Engineer: The target is the gliding motility-associated lipoprotein GldH from Kordia.

Target sequence: MLSFFVLSCASDDELVSITEENSISFHLNGVAYFITEYDVGIDPTDSNMRMIEAVFDNDTKKISFFVIVEETNEIERFVLEEHGVSWISEFGLGYRDTSITTHTDSKMEGTFNIIMEDRNGQPLHIFINGVINIGF

Starting minibinder: MTLEEVYRKYFDMVKDVLPPEQLEELAEAMEAGDVAEFIRLAMYYRSDLYIDIEDEEERERFQRRFRVILKMFIEILRKEAQQ

Analyst: All structures and binding effects here are computed predictions, so experiments might show something different.

Engineer: The first step is Ala36Val + Tyr44Ser + Leu70Tyr + Leu77Pro in the binder. How does it fare?

Analyst: It ranks lower than the start, which remains the parent sequence. In the parent, binder Leu70 rests against target Tyr95 and Ile115, and binder Tyr44 against target Gly121, while Ala36 and Leu77 only graze the target. The variant has no reliable placement, so its contacts are unknown. Proline may disrupt helix 4, but its effect cannot be separated from the other replacements.

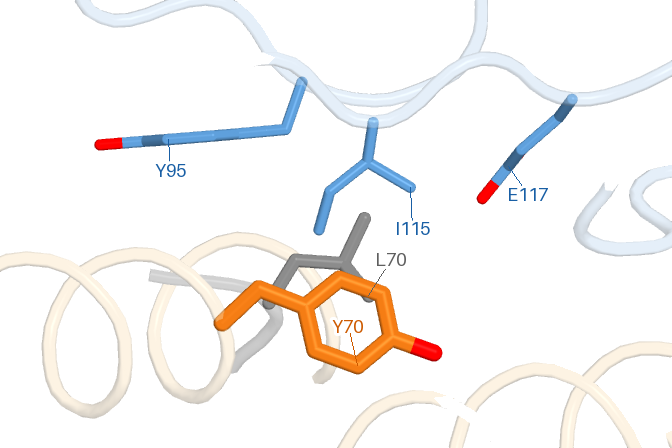
Leu70Tyr, with the old side chain in gray, the new one in orange, and target Tyr95, Ile115 and Glu117 in blue. The close-ups each come from a single predicted structure, whose polar contacts are dashed; the text follows the consensus of the predictions, so the two can differ.

Engineer: What does Arg78Tyr do by itself?

Analyst: It is predicted to weaken binding greatly. Binder Arg78, on helix 4, lies against target Asn113 and Ile128 and hydrogen-bonds to Asn129. With tyrosine, no dependable complex emerges. A rigid ring probably fits between those asparagines less well than a flexible chain with a polar tip.

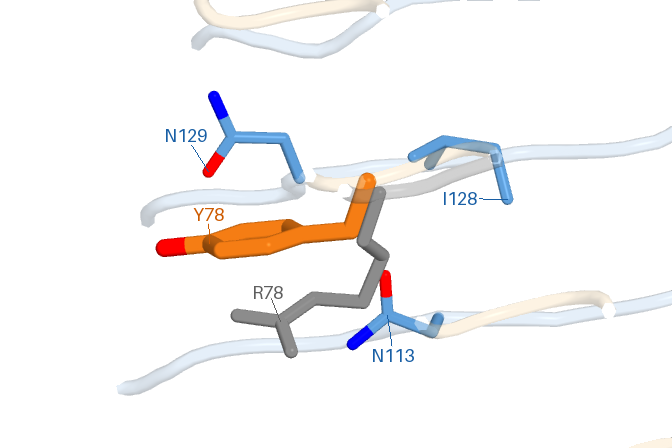
Arg78Tyr beside target Asn113, Ile128 and Asn129.

Engineer: And Ile74Val, one turn along the same helix?

Analyst: That ranks higher and becomes the parent sequence. Isoleucine touches target Tyr95, Asn113, Ile115 and Ile128, and valine keeps all but Ile128. It is still branched and hydrophobic, just one carbon smaller, so it may let the helix settle more comfortably on the target's strands.

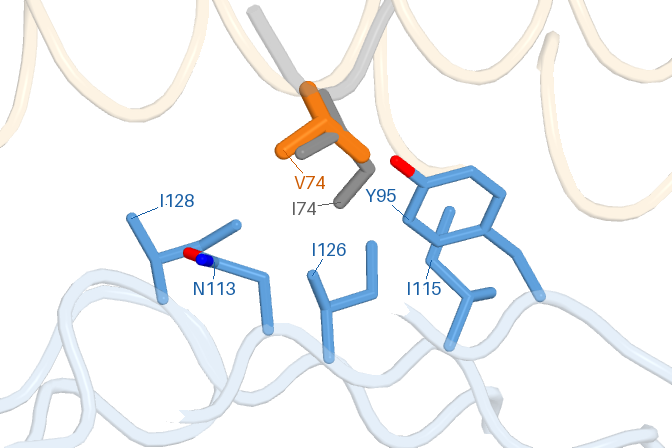
Ile74Val among target Tyr95, Asn113, Ile115, Ile126 and Ile128.

Engineer: With Val74 in place, what comes of Met43Asn + Arg78Asn?

Analyst: Predicted binding weakens sharply. In the parent, Met43 on helix 3 covers target Ile115, and binder Arg78 reaches target Ile128 and Asn129. The variant cannot be placed with confidence. A small polar amide seems a poor partner for isoleucine, though shortening position 78 could also contribute.

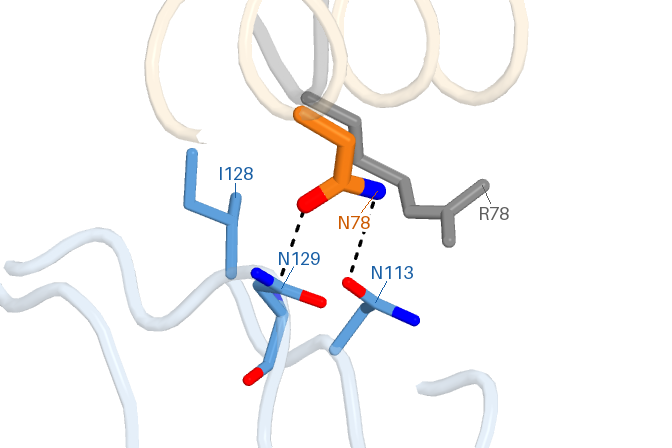
Arg78Asn with target Asn113, Ile128 and Asn129.

Engineer: How about Ile39Val + Met43Tyr + Ala81Met + Gln82Met?

Analyst: This step ranks far lower. Beforehand, binder Ile39 and Met43 share target Ile115, with Ile39 also meeting target Leu124. Binder Ala81 sits against target His27, and binder Gln82 brushes target Asn129. No trustworthy arrangement is predicted afterward, so thinner packing at 39 and crowding at 43 or 81 are only possibilities.

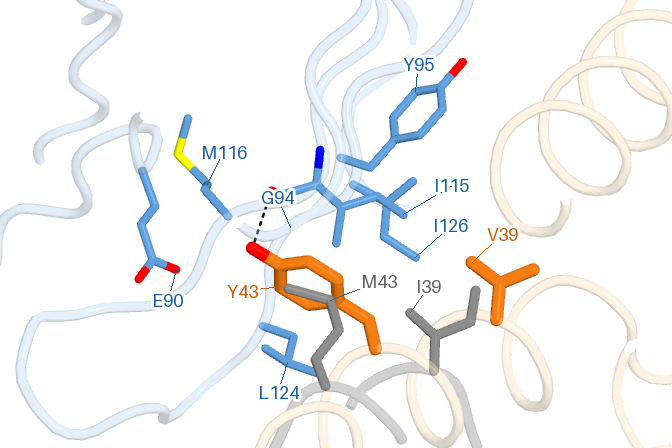
Met43Tyr and Ile39Val near target residues including Tyr95, Ile115 and Leu124.

Engineer: What happens with Ala36Ile + Met43Phe + Leu70Tyr + Lys71Arg?

Analyst: The set is predicted to weaken binding. On helix 3, Ile36 settles against target Ile126, and Phe43 extends beyond target Ile115 to Gly94, Glu117 and Leu124. Binder Arg40 gains a hydrogen bond to target Asn29, and binder Arg46 a salt bridge to target Glu117. On helix 4, Arg71 keeps lysine's contact with target Tyr95, but Tyr70 leaves that ring and only skims target Ile115. Binder Leu77 loses target Ile126, while binder Ile39 trades target Ile115 and Leu124 for Ile126. The lost hydrophobic packing may outweigh the gains.

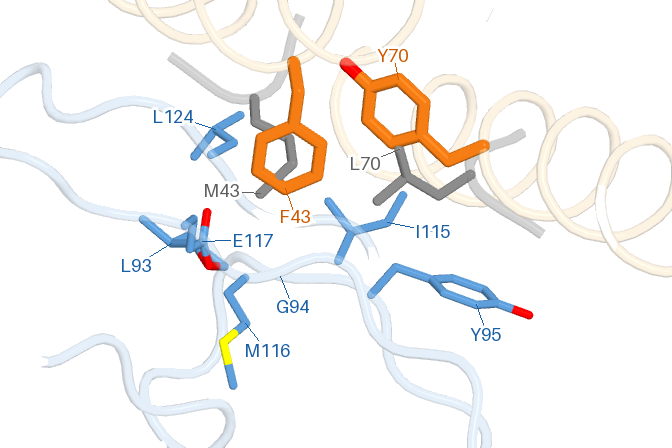
Met43Phe and Leu70Tyr with target residues including Gly94, Tyr95, Ile115, Glu117 and Leu124.

Engineer: Where does Ile39Trp + Leu70Ile + Lys71Val + Arg78Ser land?

Analyst: It ranks far below the parent sequence, with no credible bound structure. In the parent, the first three positions together cover target Tyr95, Ile115 and Leu124, and Arg78 bonds to target Asn129. Tryptophan may be too large, serine too short, and the beta-branched isoleucine and valine less favorable in a helix, but no cause is isolated.

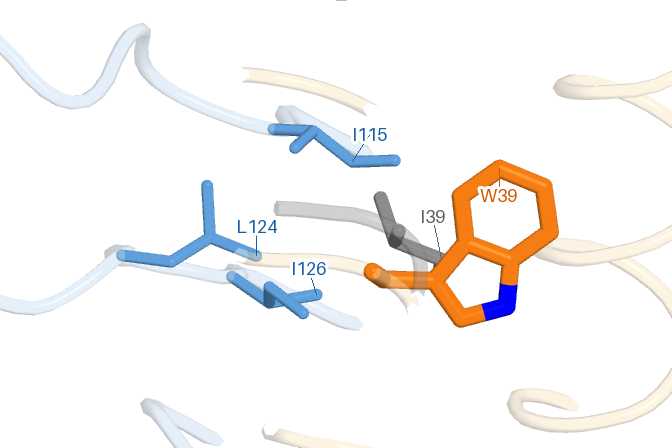
Ile39Trp, with the variant laid onto the parent's pose, near target Ile115, Leu124 and Ile126.

Engineer: What is the effect of Lys71Glu + Ala81Arg?

Analyst: Binding is expected to weaken. Binder Glu71 still leans on target Tyr95 despite the reversed charge. Binder Arg81 gives up alanine's contact with target His27 and scarcely reaches Asn129. The binder also shifts: its Arg40 leaves target Leu124, and its Val74 exchanges target Ile115 for Ile128. Arginine may be too bulky for the space alanine fills, although either replacement could drive the movement.

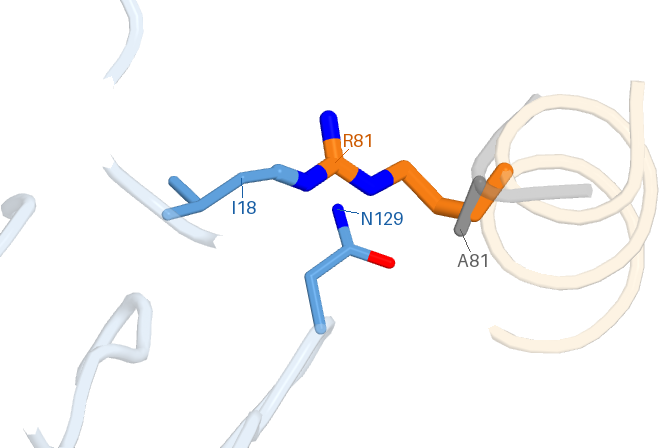
Ala81Arg, with the old binder laid onto the new pose, near target Ile18 and Asn129.

Engineer: And Lys71Phe + Val74Thr?

Analyst: The pair ranks lower. Binder Phe71 stays on target Tyr95. Binder Thr74 keeps target Tyr95 and Ile115, drops Asn113 and picks up Ile126 and Ile128. The binder moves, and its Arg78 loses the hydrogen bond to target Asn129. That loss, or a hydroxyl set among isoleucines, could account for the result.

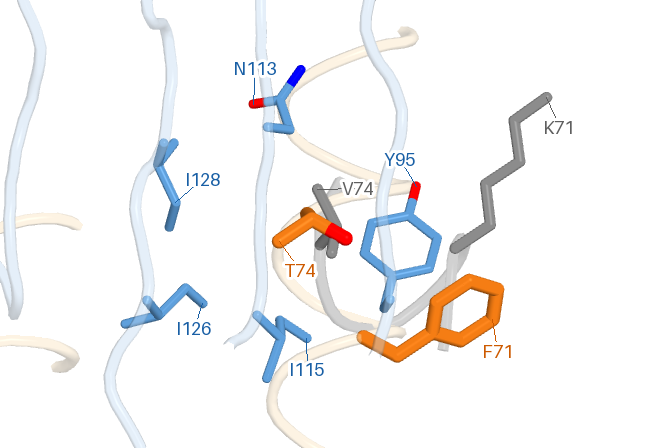
Val74Thr and Lys71Phe with target Tyr95, Asn113, Ile115, Ile126 and Ile128.

Engineer: What about the single replacement Leu70Arg?

Analyst: It is predicted to weaken binding severely, and the complex becomes uncertain. Leucine offers target Tyr95 and Ile115 a compact nonpolar surface. Arginine brings extra length and a charge that is costly to shield from water, which likely suits this patch poorly.

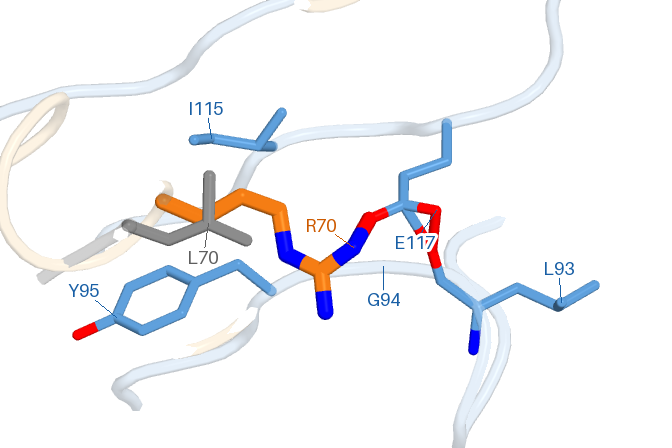
Leu70Arg near target Leu93, Gly94, Tyr95, Ile115 and Glu117.

Engineer: How does Ala36Gly + Ile39Ala + Arg40Lys + Val74Ala compare?

Analyst: It ranks much lower and yields no reliable placement. The parent's Ile39 and Val74 both meet target Ile115, and its Arg40 lies on target Leu124, which its Ala36 just grazes. The alanines presumably strip away too much hydrophobic surface, and glycine may loosen helix 3.

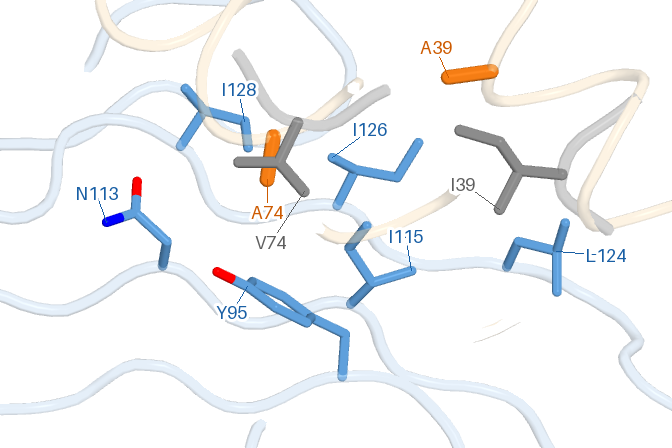
Val74Ala and Ile39Ala with target Tyr95, Asn113, Ile115, Leu124, Ile126 and Ile128.

Engineer: Arg78Tyr comes up again, now alongside Val74. What is the outcome?

Analyst: Once more, predicted binding weakens greatly. Arginine contacts target Ile128 and hydrogen-bonds to Asn129 in this parent, whereas the tyrosine variant finds no convincing fit. The smaller neighbor at 74 apparently does not help accommodate the ring.

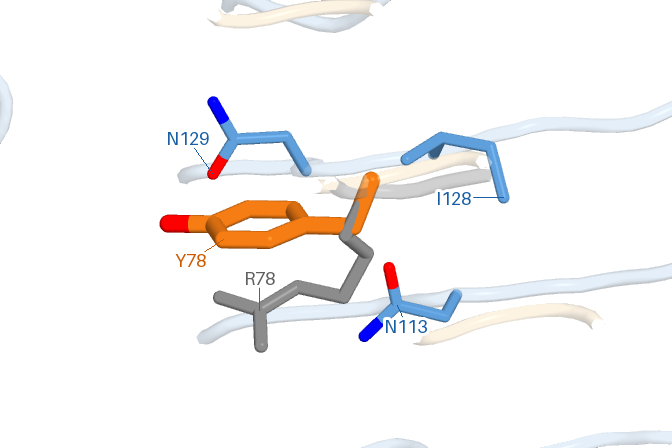
Arg78Tyr in the Val74 binder, beside target Asn113, Ile128 and Asn129.

Engineer: What does Asp55Ser + Arg78Gln give?

Analyst: This step is predicted to strengthen binding, and both replacements enter the parent sequence. Binder Gln78 retains arginine's contacts with target Ile128 and Asn129, hydrogen bond included, and adds a bond to Asn113. Binder Arg67 also gains a hydrogen bond to the backbone of target Arg96. An amide can both donate and accept, which suits asparagine partners. Binder position 55 is in a loop with no lasting target contact either way, so glutamine is the likelier cause, though it is not tested alone.

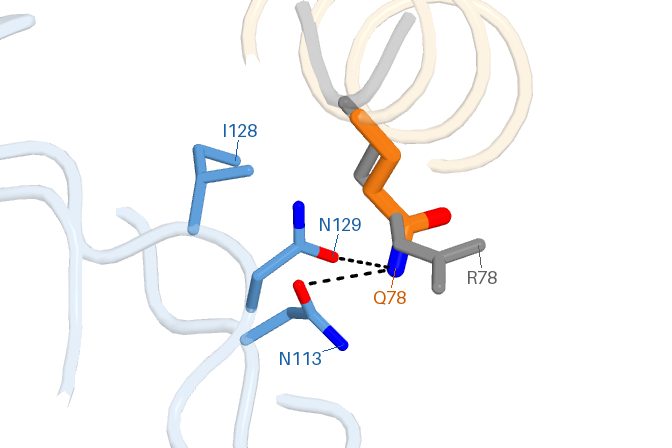
Arg78Gln with target Asn113, Ile128 and Asn129.

Engineer: From there, how does Leu70Phe + Gln78Met do?

Analyst: It ranks lower. Binder Phe70 touches target Tyr95 and Ile115, where this parent's leucine meets only Tyr95, and binder Arg46 gains a hydrogen bond to the backbone of target Gly94. Binder Met78 lies against target Asn113, Ile128 and Asn129, with a backbone hydrogen bond to Asn129, but the bond to Asn113 is gone. Losing the amide plausibly costs more than the added packing returns.

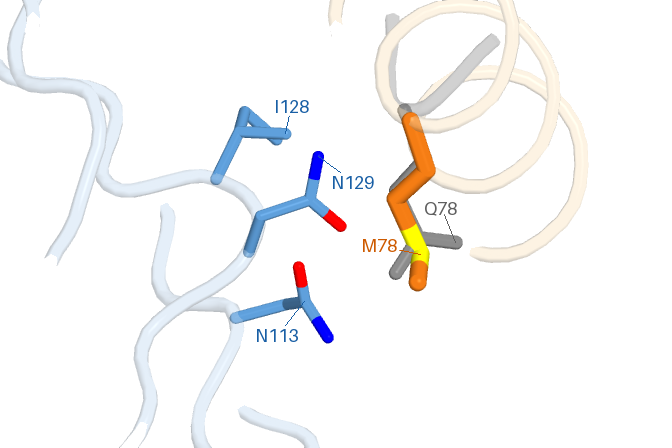
Gln78Met beside target Asn113, Ile128 and Asn129.

Engineer: And Ala36Glu + Met43Phe + Arg46Lys + Gln78Asp?

Analyst: That ranks far higher, and all four carry forward. Where alanine hardly reaches the target, Glu36 lies against target Asn29 and Ile126 and hydrogen-bonds to the backbone of Gly30. Binder Phe43 spreads from target Ile115 to Gly94, Glu117 and Leu124. Binder Lys46 preserves the salt bridge to target Glu117. Binder Asp78 still bonds to target Asn113 and touches Asn129, but loses the Asn129 bond and the Ile128 contact.

Elsewhere, binder Arg40 gains hydrogen bonds to target Asn29 and the Leu124 backbone, and binder Tyr44 meets target Gln122. Binder Ile39 and Val74 both leave target Ile115, and Ile39 also leaves target Leu124. The broad ring and new polar bonds may together seat helix 3 better. Phe43 makes the same contacts in an earlier, lower-ranking step, so it cannot take the credit alone.

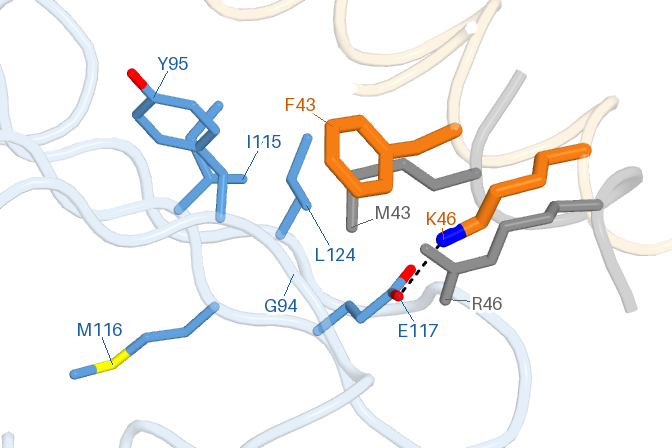
Met43Phe and Arg46Lys with target residues including Gly94, Ile115, Glu117 and Leu124.

Engineer: What follows from Val6Ala + Gln82Asn?

Analyst: Binding is predicted to weaken, so the parent sequence stays. Binder position 6, on helix 1, has no stable target contact before or after, and position 82 only brushes target Asn129 in both forms. The contacts do not explain this result.

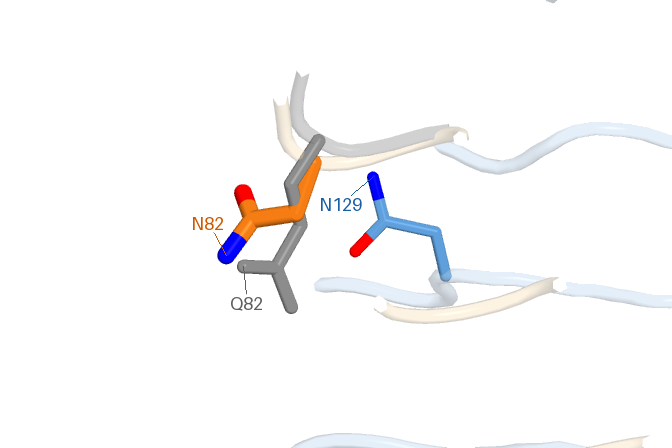
Gln82Asn near target Asn129.

Engineer: Which design ranks highest overall?

Analyst: The one carrying Ala36Glu + Met43Phe + Arg46Lys + Asp55Ser + Ile74Val + Arg78Asp. It ranks far above the start, and its interface is predicted with confidence.

Final sequence: MTLEEVYRKYFDMVKDVLPPEQLEELAEAMEAGDVEEFIRLAFYYKSDLYIDIESEEERERFQRRFRVILKMFVEILDKEAQQ

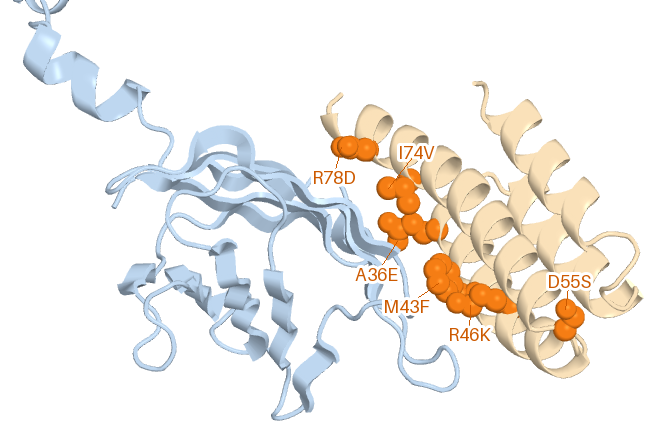
The whole final complex, with the target pale blue, the binder pale orange and the side chains that differ from the start as orange spheres.

Engineer: So what does this target want from a binder?

Analyst: The predictions favor two helices covering the hydrophobic patch around target Tyr95, Ile115, Leu124 and Ile128, with polar bonds at its edges. On helix 4, that means compact nonpolar side chains at Leu70, Val74 and Leu77, with Arg67 and Lys71 along target Tyr95 and a small Ala81 by target His27. Binder position 78 does best in designs where glutamine or aspartate bonds to target Asn113, although polarity alone is no guarantee, since the sets containing asparagine or serine rank far lower.

On helix 3, the favored combination is an aromatic Phe43 over target Ile115, Glu36 and Arg40 bonding to the target loop at Asn29 and Gly30, and a positive charge at 46 facing target Glu117. These are supported only as a group.

The clearest things to avoid are tyrosine at 78 and arginine at 70, each predicted to weaken binding greatly by itself. Combined steps also argue, less firmly, against rings at 70, threonine or alanine at 74, long side chains at 81 and proline within helix 4.